# Reviewing an antibody Fv against an IclR-type helix-turn-helix domain

The target is an HTH iclR-type domain-containing protein, and the sequence used here may be just one domain of it.

Target sequence: MNWLDRLSVRELRALRFLREKPQGASLKEISDSLGIPPSSAHGLMQKLLALNLVDKNGQGKYYLTKAGEQVLEKIGAIITG

Starting Fv: VH: EVQLLESGGGLVQPGGSLRLSCAASGFTVSSNYVAWVRQAPGKGLEWVSRINGDSGNTHYADSVKGRFTISRDNSKNTLYLQMNSLRAEDTAVYYCAGEDKPYDYRRGRYDPQPLEHWGQGTLVTVSS VL: DIQMTQSPSSLSASVGDRVTITCRASQSIYDDLAWYQQKPGKAPKLLIYKASTLQTGVPSRFSGSGSGTEFSLTISGLQPDDFATYYCQQYLIAFLTFGQGTKVEIK

Predicted starting complex, target first:
């Protein structure tokens, strides 16, 4: 799968966390959930924004895009298949 | 009534720069996605760039990445495209386009929306 | 990237004819597909979104169908005002892509 070559384990964990947050999550919530520093969470989110797997609203909350949901479904199918 | 008005097109030499503007009325740039779409003479539509007017998040077509920069000034309700290192292949009519559909609070996410509003276009010609 | 492939590239038809244009996506885009009409010298105009929902003000002779990877635009009872180029476009992801276009010529 192309996405297994393009995404780190941390990035996949961030996507799975955001899937459970339909109202979005702050950078602090992401940092806390993954157990990583805020600067690392910021860099991770910048990559996911650039890939259009997440987006951000004007209140600074990150949320999963429809494309991001599709990536998680494809990866889930590979793991279970 | 929504109006999108592009300006800033013209004739420029290869390697040159131009800045396009798109003034919006009846449509709030800061609440919506806004895009640049171009069309070379006799050719089809090609998406160039898109910005989330709310957060400022941007995406670019591979053909322009690193050379073009999309931005907006929410206080002027205006979208920009800074075009650097222009090539003959960039010759096209450039359209500003957007959608006025908001974030889907029921789903807690952005639902994808079509390009509902279009400007009249501005011609950029890159020629020696 | 999601590639959009239109067929045919052009067609000629008479007033009153039924014409169908097809669009294929390289991967599922669900129903996040739009159709645009463009007349010479004019900006594109949104006709259909969500694969089958007619935009306000668009004549009922236009209809869209499909989901997943295969979509169609049908014009029932072609009128002189319908000569134009038609584009499909996916909007599932921010990296928007258009089909190559289909030019409809009226005899």
């Amino acid at each position: 799968m192309n996405w297994l070559d393009r995404l780190s384990v941390r990035e996949l964990r961030a996507l799975r966390f955001l899937r459970e947050k339909p109202q979005g999550a702050s950078l602090k919530e992401i940092s806390d959930s993954l157990g990583i520093p805020p600067s690392s969470a910021h860099g991770l989110m910048q990559k996911l924004l650039a890939l259009n797997l997440v987006d951000k609203n004007g209140q600074g909350k990150y949320y999963l895009t429809k494309a991001g949901e599709q990536v998680l479904e494809k990866i889930g199918a590979i793991i279970t298949g | 009534e929504v109006q999108l008005l592009e300006s800033g097109g013209g004739l420029v030499q290869p390697g040159g720069s131009l800045r396009l503007s798109c003034a919006a009325s009846g449509f709030t740039v800061s609440s919506n996605y806004v895009a640049w779409v171009r069309q070379a003479p006799g050719k089809g539509l090609e998406w160039v760039s898109r910005i989330n007017g709310d957060s400022g998040n941007t995406h670019y077509a591979d053909s322009v990445k690193g050379r073009f920069t999309i931005s907006r000034d929410n206080s002027k309700n205006t979208l920009y495209l800074q075009m650097n290192s222009l090539r003959a292949e960039d010759t096209a009519v450039y359209y500003c386009a957007g959608e006025d559909k908001p974030y889907d609070y029921r789903r807690g996410r952005y639902d994808p929306q079509p390009l509902e509003h279009w400007g009249q276009g501005t011609l950029v010609t890159v020629s020696s | 990237d999601i590639q959009m492939t239109q067929s045919p590239s052009s067609l000629s038809a008479s007033v009153g004819d039924r014409v169908t244009i097809t669009c294929r996506a390289s991967q599922s885009i669900y129903d996040d597909l739009a159709w645009y009409q463009q007349k010479p010298g004019k900006a594109p105009k949104l006709l259909i979104y969500k694969a089958s929902t007619l935009q306000t003000g668009v004549p009922s002779r236009f209809s869209g169908s499909g989901s997943g990877t295969e979509f169609s635009l049908t014009i029932s009872g072609l009128q002189p005002d319908d000569f134009a180029t038609y584009y499909c476009q996916q909007y599932l992801i921010a990296f928007l892509t258009f089909g190559q276009g289909t030019k409809v010529e009226i005899k």

The site spans strands carrying Asp55, Lys56 and Tyr63, a helix end and loop from Leu49 to Asn52, and a helical face from Lys66 to Gln70. Binder residues are marked VH or VL, unmarked residues belong to the target, and numbering runs sequentially along each chain, not by an antibody scheme. All structures and outcomes here come from computation, with nothing measured experimentally.

## Round 1: VL I93Y

VL Ile93, in CDR-L3, rests against Ala67. With tyrosine there, the design ranks worse than the start, which remains the running best. The variant cannot be placed reliably on the target; an aromatic ring may fit poorly against this helix.

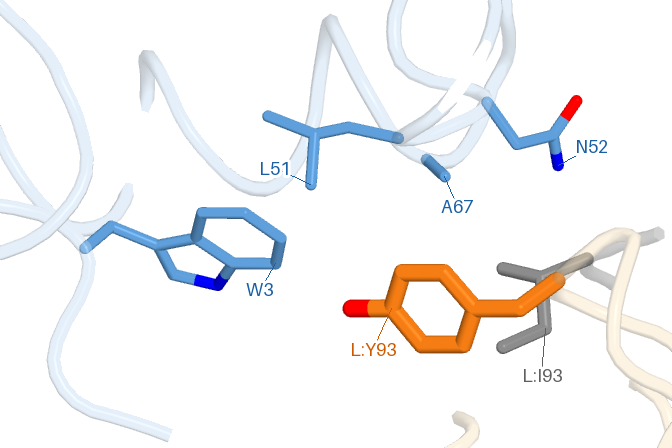
VL I93Y near Trp3, Leu51, Asn52 and Ala67, with the old side chain gray, the new one orange and target residues blue. Each close-up shows one of several predicted models, with close polar atoms joined by dashes; the text counts only contacts that most of the models share.

## Round 2: VH H59S

VH His59, in CDR-H2, hydrogen-bonds to the Leu49 backbone and lies against Asn52. The modelled interaction gets much weaker with serine. No dependable pose emerges, but serine is plausibly too short to do either job.

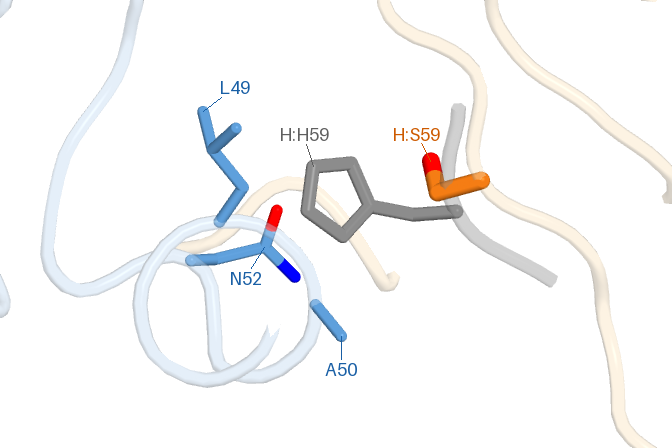
VH H59S beside Leu49, Ala50 and Asn52.

## Round 3: VH Y33G/Y103G with VL F95L

VH Tyr33 hydrogen-bonds to Asp55, VH Tyr103 grazes Pro22 and Gln23, and VL Phe95 leans on Leu51. The combined variant ranks worse, and its placement is uncertain. Losing aromatic surface and the bond to Asp55 could both matter, but the effects cannot be separated.

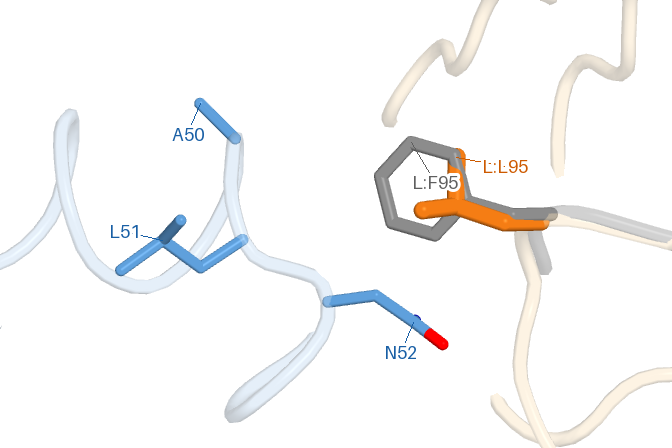
VL F95L near Ala50, Leu51 and Asn52, with the variant laid onto the earlier design's pose.

## Round 4: VL Y30T

VL Tyr30, in CDR-L1, lies against Gln70. Threonine makes the modelled interaction much stronger, and this design becomes the running best.

VL Thr30 still touches Gln70, and also packs against and hydrogen-bonds to Lys66. Elsewhere, VH Ser55 gains packing with Asn57, VH Arg109 with Glu69, and VL Ile93 with Asn52. A compact hydroxyl-bearing side chain probably suits the lysine's amino group while letting the Fv settle closer.

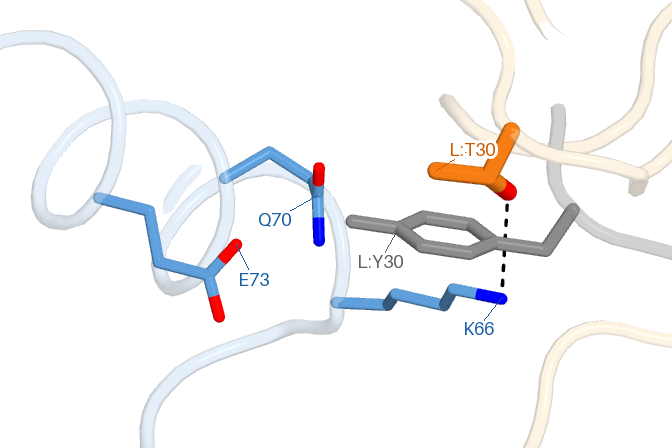
VL Y30T with Lys66, Gln70 and Glu73.

## Round 5: VL L92W

VL Leu92, in CDR-L3, contacts Lys66 and Ala67. On its own, this substitution ranks far worse than the running best.

The tryptophan keeps only Lys66. VH Asn52 loses its hydrogen bonds to Asp55 and the Lys56 backbone, although others form, including one from VH Asn57 to Asp55. With these neighbours, the large ring appears to shift the whole Fv.

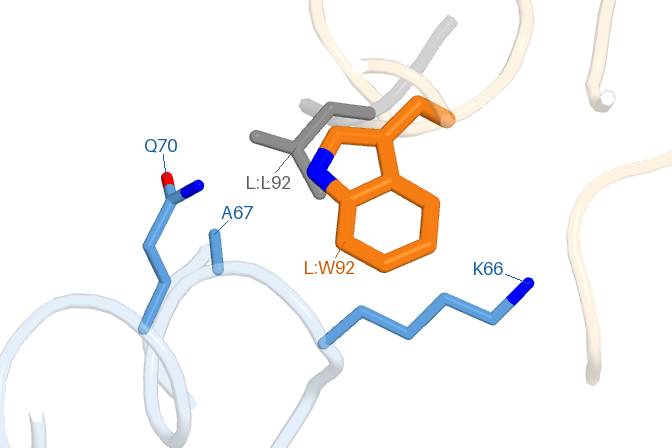
VL L92W with Lys66, Ala67 and Gln70.

## Round 6: VH Y33R

Arginine replaces VH Tyr33, the CDR-H1 residue that hydrogen-bonds to Asp55. The modelled interaction becomes much weaker.

A salt bridge to Asp55 forms, but VH Asn52 and VH Ser55 both lose their bonds to the Lys56 backbone. The charge pair and new contacts nearby apparently fail to compensate for a disturbed strand edge.

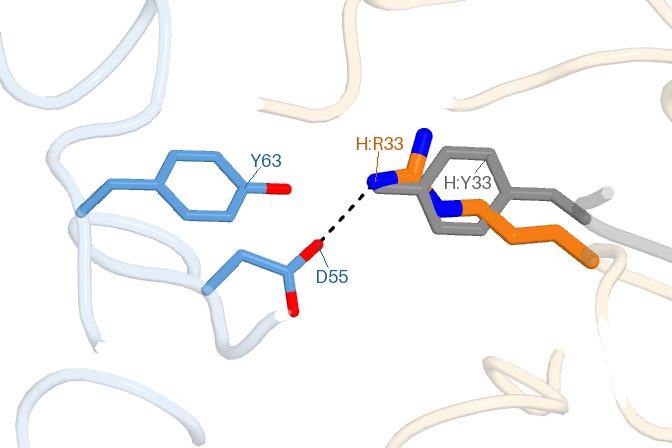
VH Y33R with Asp55 and Tyr63.

## Round 7: VH S55G

VH Ser55, in CDR-H2, hydrogen-bonds to the Lys56 backbone and sits against Asn57. The glycine variant ranks far worse.

Glycine only brushes the strand. VH Asn52 also loses its bond to Lys56, and VH Arg109 its packing with Lys66 and Glu69. The serine hydroxyl likely helps hold the loop in register.

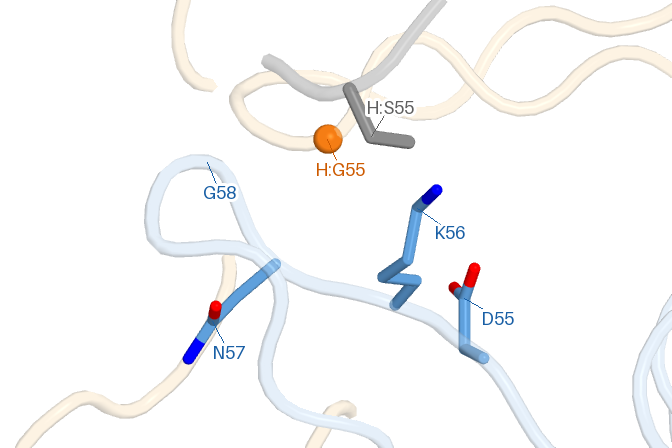
VH S55G along Asp55, Lys56, Asn57 and Gly58.

## Round 8: VL A94V

VL Ala94 touches Asn52 and hydrogen-bonds to it through its own backbone. Valine leaves the modelled interaction weaker. The packing survives but the bond does not, perhaps because a branched side chain nudges the main chain out of position.

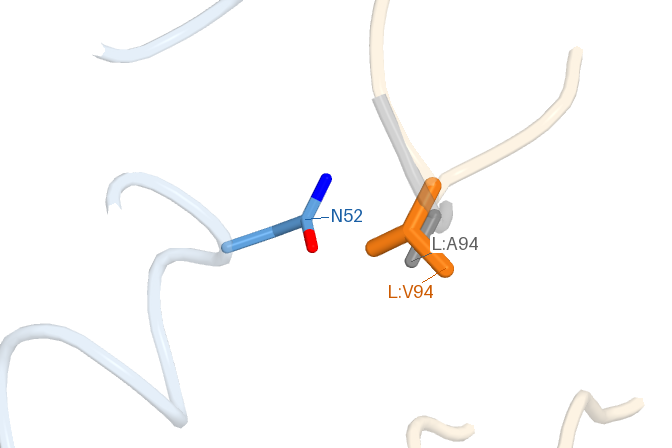
VL A94V beside Asn52.

## Round 9: VH Y110N

VH Tyr110, in CDR-H3, packs against Tyr63. With asparagine, the design ranks far worse and has no trustworthy pose. A small polar amide is probably a poor replacement for contact between aromatic rings.

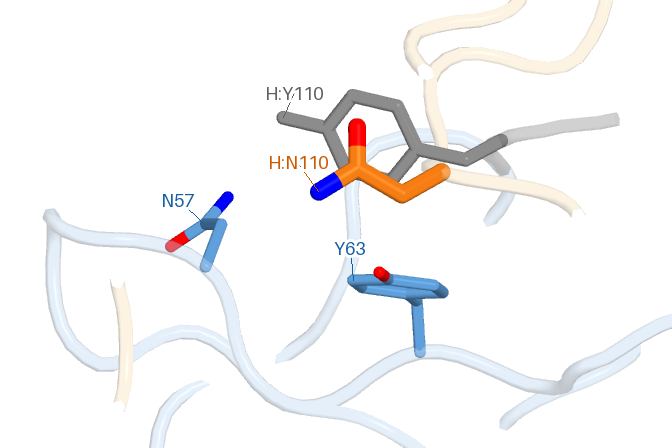
VH Y110N near Asn57 and Tyr63.

## Round 10: VH Y110V

The same tyrosine, the partner of Tyr63, now becomes valine. The modelled interaction is much weaker than in the running best.

Valine scarcely reaches Tyr63 or Asp55. Some packing appears elsewhere, but VL Thr30 loses its bond to Lys66 and VH Pro112 its contact there. Taken with round 9, this suggests the position needs the ring's size and reach, beyond mere hydrophobicity.

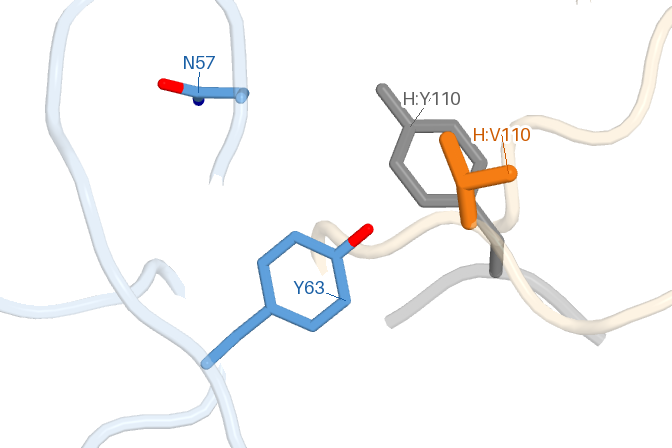
VH Y110V near Asn57 and Tyr63.

## Round 11: VH R107H with VL A94P/F95L

VH Arg107 skims Pro22 and Glu69, VL Ala94 bonds to Asn52, and VL Phe95 now lies only lightly against Ala50, Leu51 and Asn52. Together the substitutions rank far worse.

VH His107 grazes Glu69, VL Leu95 makes no lasting contact, and VL Pro94 touches Asn52 without bonding to it. Proline lacks a backbone NH, and the lost bond echoes round 8, though the other changes may contribute.

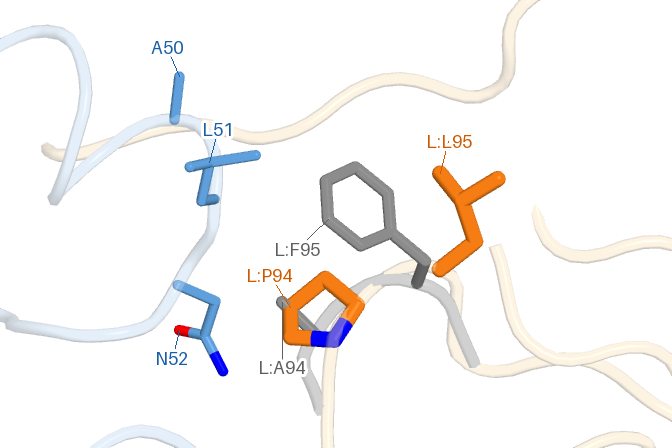
VL A94P/F95L with Ala50, Leu51 and Asn52.

## Round 12: VH R50G

VH Arg50, in CDR-H2, makes only glancing contact with Asn52. Glycine leaves the modelled interaction much weaker and the pose unresolved. So light a contact does not explain this; the arginine may support the surrounding loops.

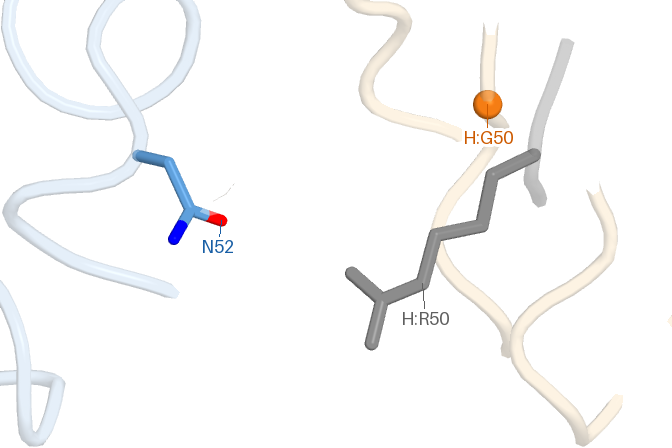
VH R50G near Asn52.

## Round 13: VH R50Y/P112D with VL F95L

VH Pro112 rests on Lys66, while VH Arg50 and VL Phe95 sit at the fringe of contact around Asn52. This variant ranks far worse and cannot be positioned with confidence. Aspartate could in principle pair with Lys66, but any benefit is hidden, and no single substitution can be blamed.

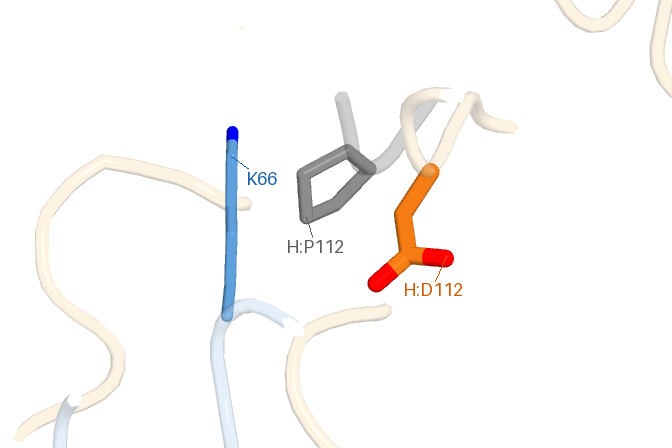
VH P112D beside Lys66.

## Round 14: VH N57I

VH Asn57, in CDR-H2, only just reaches Leu49 and Asp55 in the running best. Isoleucine makes the modelled interaction stronger and is carried forward with VL Y30T.

VH Ile57 packs against Leu49, so the gain probably comes from replacing an underused amide with a hydrophobic partner for the leucine. It holds even though VH Arg109 now sits near the like-charged Lys66.

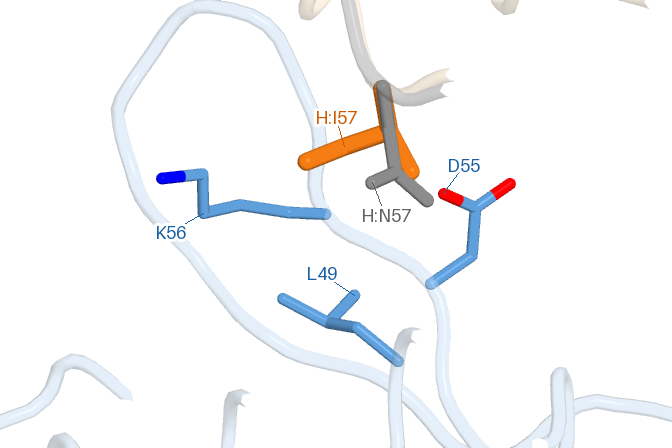
VH N57I with Leu49, Asp55 and Lys56.

## Round 15: VH P102I with VL L92W/I93L

VH Pro102 has no steady contact with the target. VL Leu92 touches Lys66 and Ala67, and VL Ile93 touches Asn52 and Ala67. The combination ranks better and becomes the running best.

VL Trp92 packs against Trp3 and Ala67 and hydrogen-bonds to Gln70, while VL Leu93 adds Trp3 to its predecessor's contacts. VH Ile102 stays clear of the target. VH Arg109 loses packing with Glu69, and VL Thr30 with Gln70.

The same tryptophan fared badly in round 5, so context seems decisive. The adjacent leucine may let the ring turn toward Trp3, but VH N57I and VH P102I are also new since then, and no variant isolates the cause.

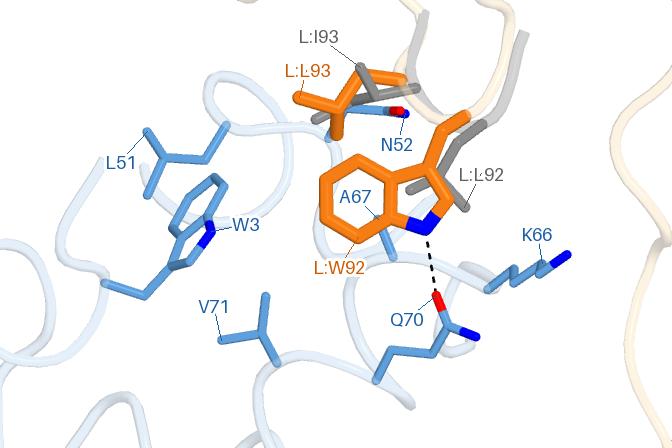
VL L92W/I93L with Trp3, Leu51, Asn52, Lys66, Ala67 and Gln70.

## The overall best design

The best design carries VH N57I/P102I and VL Y30T/L92W/I93L. It ranks far better than the start, and its interface is predicted with confidence.

Final Fv: VH: EVQLLESGGGLVQPGGSLRLSCAASGFTVSSNYVAWVRQAPGKGLEWVSRINGDSGITHYADSVKGRFTISRDNSKNTLYLQMNSLRAEDTAVYYCAGEDKIYDYRRGRYDPQPLEHWGQGTLVTVSS VL: DIQMTQSPSSLSASVGDRVTITCRASQSITDDLAWYQQKPGKAPKLLIYKASTLQTGVPSRFSGSGSGTEFSLTISGLQPDDFATYYCQQYWLAFLTFGQGTKVEIK

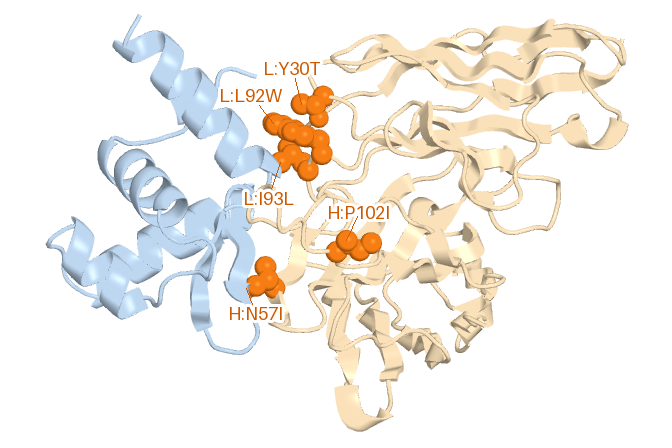
The final complex, with the target pale blue, the binder pale orange and side chains that differ from the start as orange spheres.

## What this target wants from a binder

Along Asp55 and Lys56, the predictions favor neutral hydrogen-bonding side chains: VH Tyr33, VH Asn52 and VH Ser55. Leu49 suits a hydrophobic partner, VH Ile57, with VH His59 reaching its backbone. Tyr63 calls for a ring such as VH Tyr110, and Asn52 for a small residue at VL 94 that preserves the backbone bond.

At Lys66, the models favor compact, polar VL Thr30, alongside salt bridges from VL Asp31 and VL Asp32, while VH Arg109 pairs with Glu69. The surface formed by Trp3 and Ala67 accepts VL Trp92 and VL Leu93, though that is shown only in the final combination.

The predictions argue against shrinking VH residues 50, 55, 59 or 110, placing tyrosine at VL 93, or adding VL Trp92 in isolation. They also disfavor a salt bridge to Asp55 that comes at the expense of the neighbouring backbone hydrogen bonds.